Q: The target is an aspartyl protease from Eubacteriales, possibly a single domain of it.

Target sequence: MHKLVIKNGLLYTSVILKHEGKSVIVNDVIIDTGAFHTIIAADYLESMDVGFSDEDELVKASGYGGTVCYSVRKKIDSIECGNIVVNNIKLDFGEIDPNERVNGLIGLDYLRSAGVILDLVDLIMYIKK

Starting minibinder: RRRRRRRVRIEVVEEGDNDYFLYIESDGDVTEFKIIEVVDDDDDVIVFKFKITLRRRRRRRRQ

The two are predicted to dock like this:
Amino acid sequence: MHKLVIKNGLLYTSVILKHEGKSVIVNDVIIDTGAFHTIIAADYLESMDVGFSDEDELVKASGYGGTVCYSVRKKIDSIECGNIVVNNIKLDFGEIDPNERVNGLIGLDYLRSAGVILDLVDLIMYIKK
Amino acid sequence: RRRRRRRVRIEVVEEGDNDYFLYIESDGDVTEFKIIEVVDDDDDVIVFKFKITLRRRRRRRRQ
């Protein structure tokens, strides 16, 4: 099981990204069941010396109120919340919060792929058996 | 507490007749890609393929 924290009415956790033998810890990531695709601050790819290439994709998303956000979709080796690991997943990387209070949003792509159960009473998540 | 990351900026610009370019700035370096096709189009999300065209340093617009 993996611990969650409520801050300002939102569920927070940390993830580890791994790609090409490098890893980075990303703190202050929100669990967002209203999102389909997981997005992480692009700065964390830079922290792993990971660049962008012709195999990546550009994503244009319209936010609430018509705001347009761009991100780059890249397949990485793994994303991990504790022992809950999803391999070979395409994640979106973009600008999220210039003040770094939120560094990513975990969406249904991760949660459903991993088979996650969210326990909102005990503030944990784990894999459904 | 301490900061470990260097900022990455992503910008899309239209140039000329329906030509769109993606600029990614990281650690003072700017890479230019040309957006070449739409590969998925949903009401809220559009996905594009792109190709690298140029790597160069970009001057700030204001100082």

Where does the binder sit?

A: It lies across a helix at target Ala42 to Glu46, a loop around target Phe52, and strands including target Leu58 and Tyr70. All structures are predictions, and each effect on binding reflects a model's assessment of the interface, not a measurement.

Q: All substitutions are in the binder, and the parent sequence is the best design so far. What do I10T and F33R do?

A: The variant ranks far lower, with no reliable placement. In the parent, Phe33 packs against target Phe52, while Ile10 only grazes the target. Both substitutions add polarity, which plausibly disrupts hydrophobic packing.

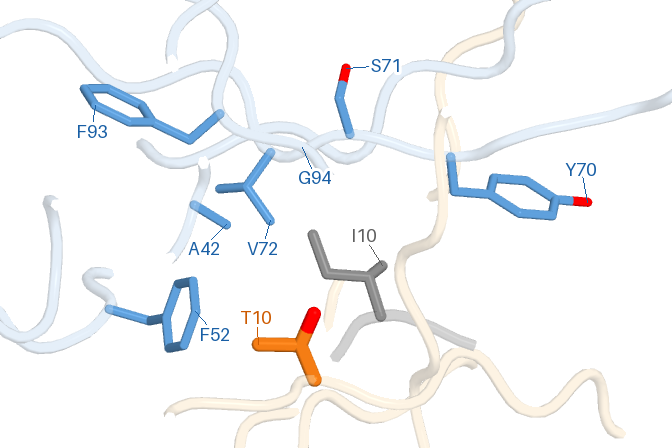
Binder I10T near target Ala42, Tyr70 and Val72, with the old side chain gray, the new one orange and target residues blue. Dashes in these pictures mark polar contacts in a single prediction; the text follows the consensus of the predictions, so the two can differ.

Q: What about V12F with D27A?

A: The calculation strongly disfavors them and cannot place the binder confidently. Val12, on the first strand, rests against target Leu58 and Tyr70, where a ring may be too bulky. Any relief from removing Asp27's negative charge near target Glu46 is insufficient.

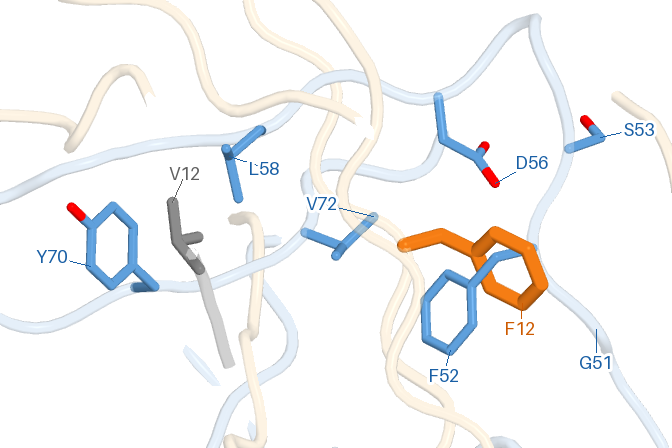
Binder V12F overlaid on the parent pose, near target Leu58 and Tyr70.

Q: And R5K, R7K, V12Y and V39Y?

A: This ranks far worse, its position uncertain. The parent's Arg5 forms salt bridges with target Asp43 and Glu100, a geometry lysine may not reproduce, and position 12 again receives a ring. Arg7 and Val39 have only marginal contacts to lose.

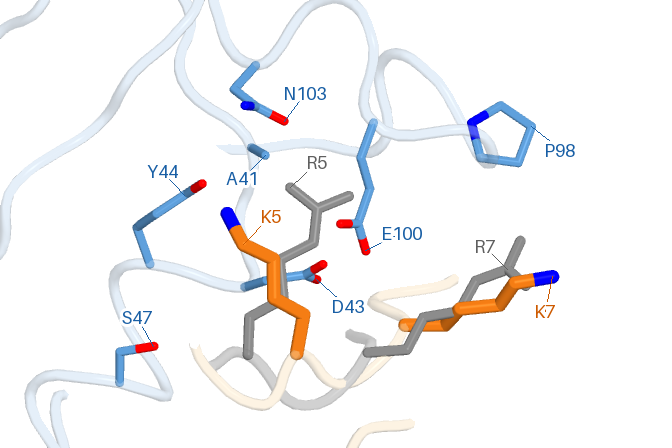
Binder R5K and R7K overlaid on the parent pose, near target Asp43, Tyr44 and Glu100.

Q: How do T31I, I46T and F50I fare?

A: They score above the start and form the new parent sequence. On the fourth strand, Thr46 keeps the backbone hydrogen bond to target Lys60, and the smaller Ile50 retains packing against target Asp56. Lys51 gains a salt bridge to target Asp54, suggesting the strand settles differently. Ile31 just brushes target Phe52.

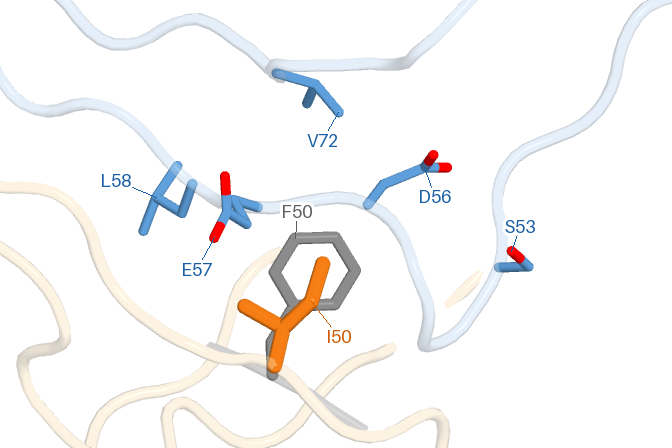
Binder F50I beside target Asp56, Glu57 and Leu58.

Q: What follows from R6A and I31Y?

A: The modelled interface improves, and both carry forward. Tyr31, on the third strand, packs against target Gly51 and Phe52, which isoleucine scarcely reaches. That broader contact may outweigh losing Arg6's salt bridge to target Glu46, though neither substitution is isolated.

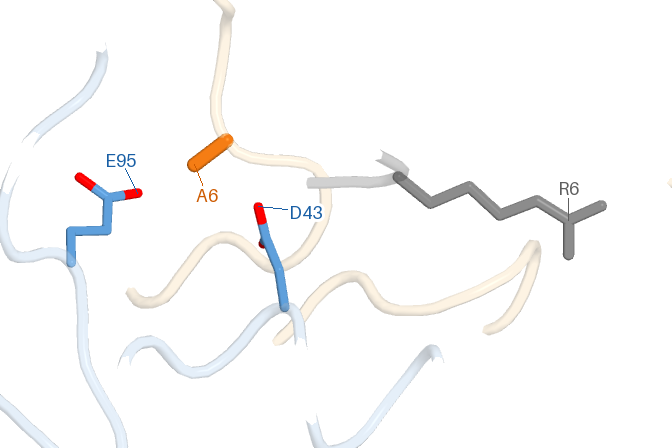
Binder R6A near target Asp43 and Glu95, with the old binder overlaid on the new pose.

Q: And A6G with F48Y?

A: The variant ranks about level, so the parent stays. Position 6 remains peripheral, and Tyr48, like phenylalanine, packs against target Leu58 and Lys60. Its hydroxyl appears to add little.

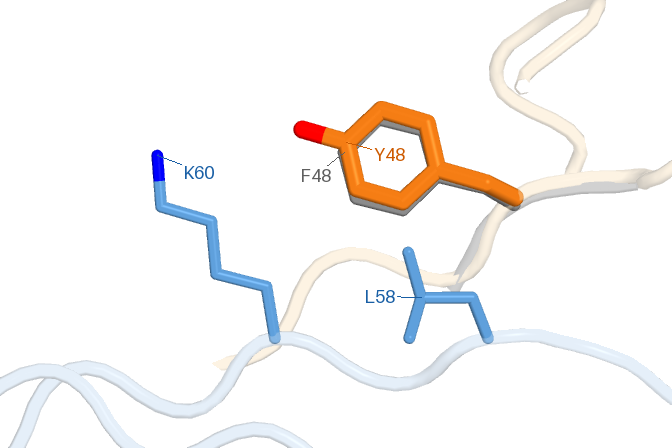
Binder F48Y beside target Leu58 and Lys60.

Q: What happens with F33N and V45Y?

A: They score far below the parent, without a dependable pose. Phe33 lies against target Phe52 and Ser53, and small, polar asparagine probably cannot replace that surface. Crowding is also possible at position 45, where valine skims the target strand.

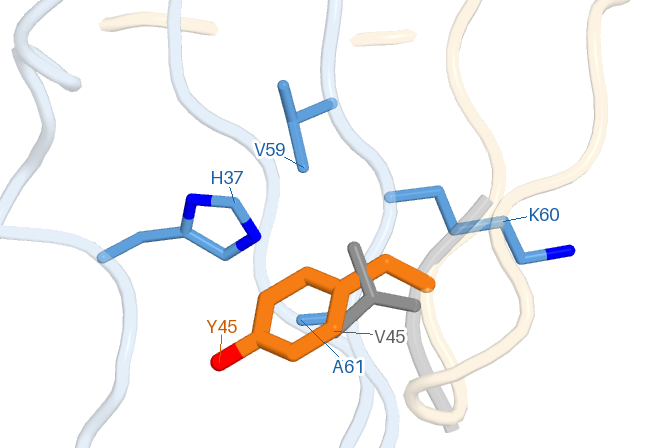
Binder V45Y near target Val59, Lys60 and Ala61.

Q: How about A6H and L22I?

A: The pair ranks lower. His6 gains packing against target Glu46, and Ile22 still meets target Leu58, so the contacts do not explain the decline.

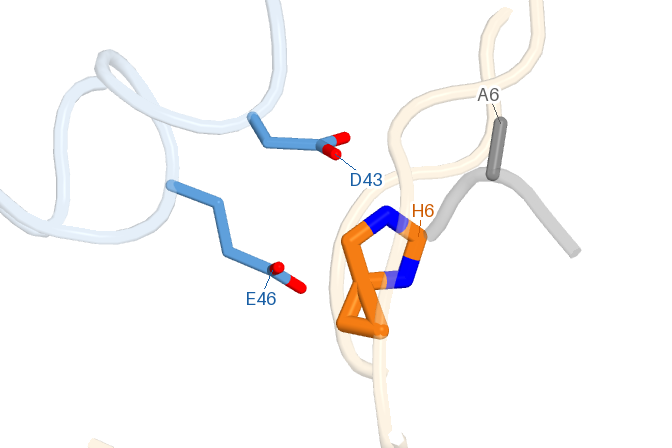
Binder A6H near target Asp43 and Glu46, with the old binder overlaid on the new pose.

Q: What of R3D, T46V, F48Y and K51R?

A: The modelled interface deteriorates sharply. Positions 46 and 48 keep their backbone bonds, but Arg51 loses lysine's salt bridge to target Asp54, and Ile52 stops packing there. A loosened strand end may contribute. Asp3 also loses arginine's faint contacts.

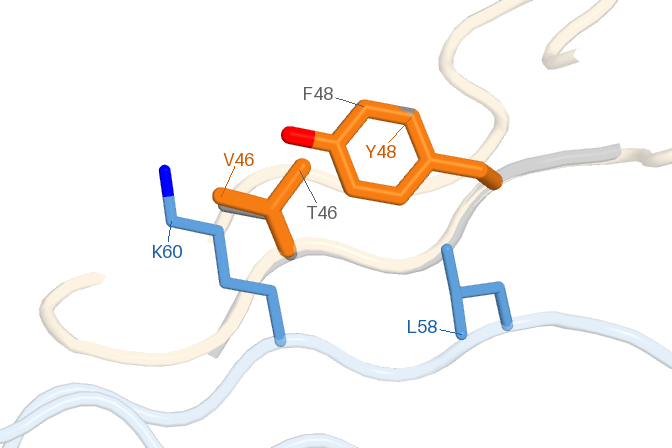
Binder F48Y and T46V beside target Leu58 and Lys60.

Q: And V8T, I10N and D27N?

A: These are disfavored, and the binder shifts. Val8 packs against target Ala42 and Asp43, whereas Thr8 and Asn10 make no lasting contact, suggesting this patch prefers nonpolar groups. Asn27 hydrogen-bonds to the backbone of target Glu46 without rescuing the variant.

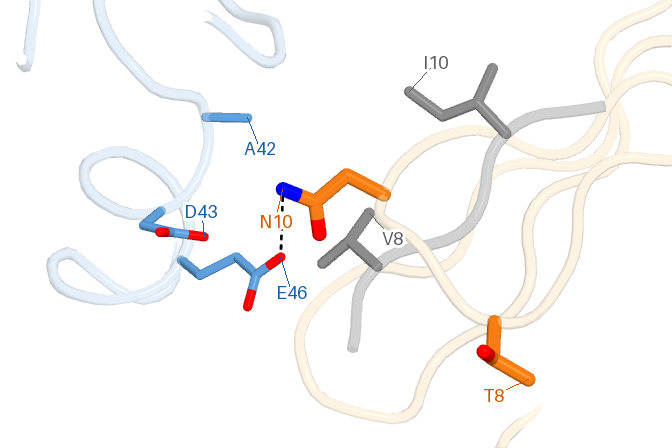
Binder V8T and I10N near target Ala42, Asp43 and Glu46, with the old binder overlaid on the new pose.

Q: Where do R2Q, R7N, Y31Q and I35M rank?

A: Far lower, with no trustworthy arrangement. The parent's Tyr31 covers target Phe52, Ile35 meets target Leu58, and Arg7's backbone bonds to target Asp43. Flexible replacements at 31 and 35 may pack less well, but the effects cannot be separated.

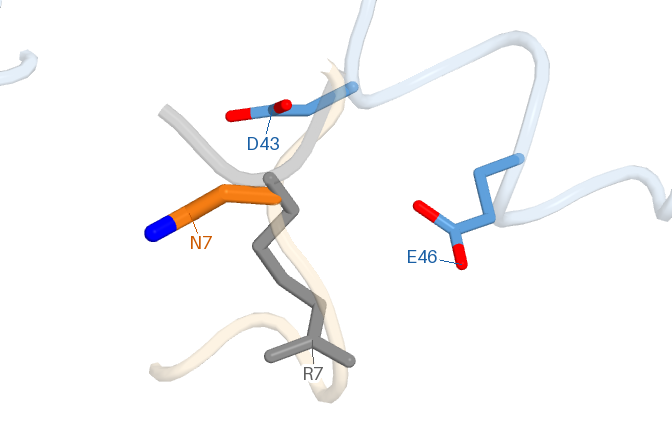
Binder R7N near target Asp43 and Glu46.

Q: What about V12I with L22H?

A: The variant scores far below the parent. Ile12 keeps target Tyr70 but loses target Leu58, and His22 has no stable contact where leucine meets that same residue. Uncovering this hydrophobic side chain is a likely cost.

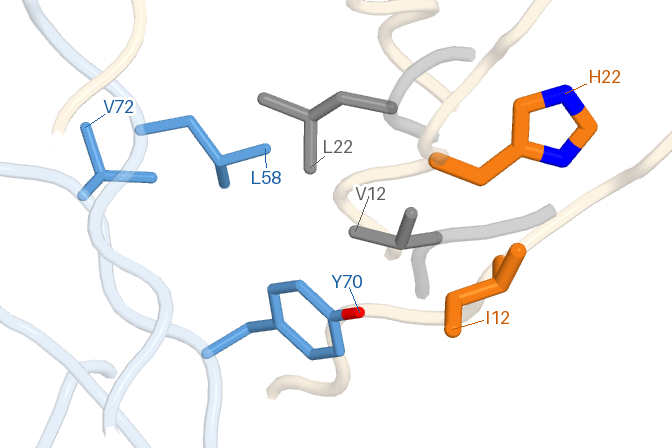
Binder V12I and L22H near target Leu58, Tyr70 and Val72.

Q: And R3G, T46S and I50Q?

A: They are strongly disfavored, leaving the placement unresolved. Ile50 packs along target Asp56 and Glu57, and Thr46 pairs with the target backbone. Both are beta-branched residues that favor strands, so replacing them may destabilize the pairing.

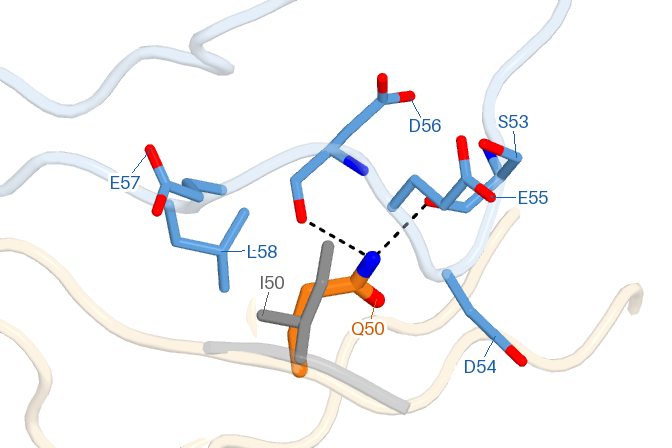
Binder I50Q near target Asp56, Glu57 and Leu58.

Q: How do V12I, Y31V, F33H and I50H do?

A: They rank far worse, and no convincing complex emerges. In the parent, Tyr31 and Phe33 meet target Phe52, Val12 meets target Leu58, and Ile50 meets target Asp56. Changing shape or polarity at all four probably disturbs too much packing.

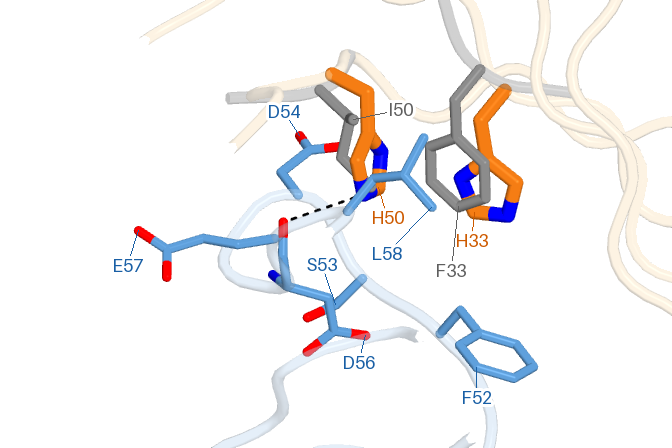
Binder I50H and F33H near target Phe52, Ser53 and Asp56.

Q: What comes of R3L, V8R, F48H and I52R?

A: The modelled interface deteriorates greatly. Arg8 gains a salt bridge to target Glu46, but His48 keeps only its backbone bond, and Arg52 loses the one to target Asp54. Val12 and Leu22 also come off target Leu58. A new charge pair apparently cannot offset these losses.

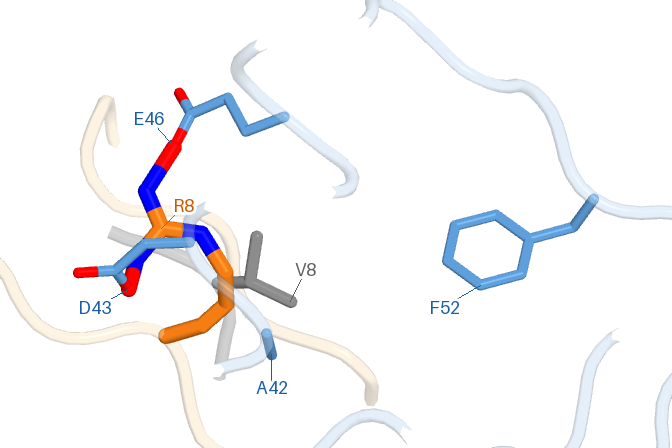
Binder V8R near target Ala42, Asp43, Glu46 and Phe52.

Q: And A6G, S26T, F48Y and I52L?

A: This variant ranks higher and becomes the parent sequence. Thr26, with its extra methyl group, packs against target Phe52, Leu52 keeps the backbone bond to target Asp54, and Arg5 gains contacts with target Tyr44, Glu100 and Asn103. Since A6G with F48Y is neutral, S26T, I52L or their interplay with that pair probably matters.

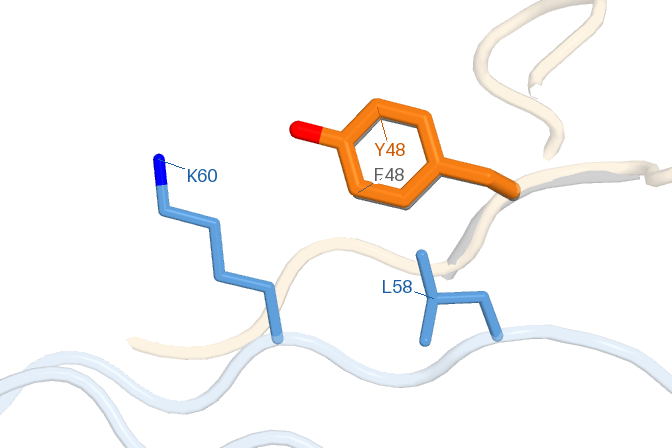
Binder F48Y beside target Leu58 and Lys60.

Q: What do Y31I, T46I and K51R do?

A: They rank lower. Ile31 only grazes target Phe52, where tyrosine packs, while positions 46 and 51 keep similar contacts. Losing the ring is a plausible cause, though Arg5 also loses contacts.

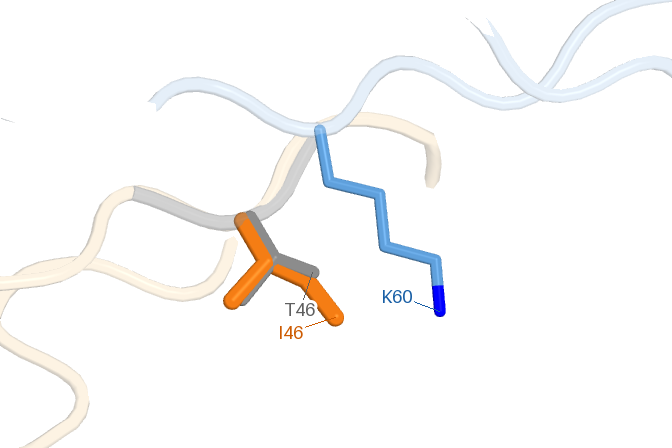
Binder T46I beside target Lys60.

Q: Which design is best overall?

A: The one carrying R6G, S26T, T31Y, I46T, F48Y, F50I and I52L relative to the start. It ranks far above that design, with a confidently predicted interface.

Its sequence: RRRRRGRVRIEVVEEGDNDYFLYIETDGDVYEFKIIEVVDDDDDVTVYKIKLTLRRRRRRRRQ

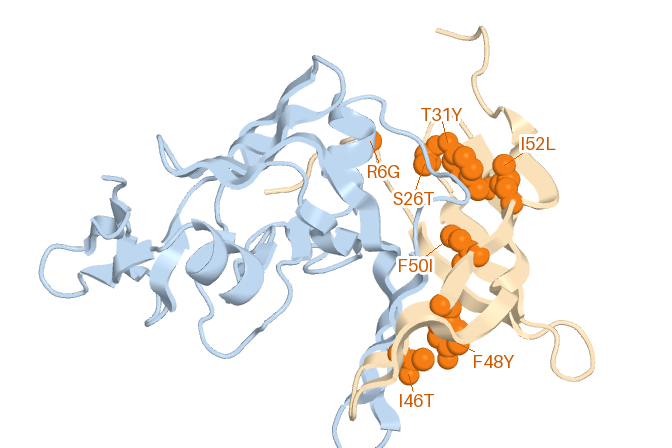
The final complex, with the target pale blue, the binder pale orange and side chains that differ from the start as orange spheres.

Q: What does this target want from a binder?

A: The predictions favor hydrophobic cover in two places. Binder Val12, Leu22, Ile35 and phenylalanine or tyrosine at 48 surround target Leu58, while binder Ile24, Thr26, Tyr31 and Phe33 gather around target Phe52. They also favor backbone pairing through binder positions 44, 46 and 48, aliphatic side chains at 50 and 52, Val8 against the target helix, and Arg5 bridging target Asp43 and Glu100.

Because the substitutions come in groups, individual preferences remain inferences. The calculations argue against rings at binder position 12, losing the aromatic at 31, and polar or charged replacements at 8, 22, 33 and 50.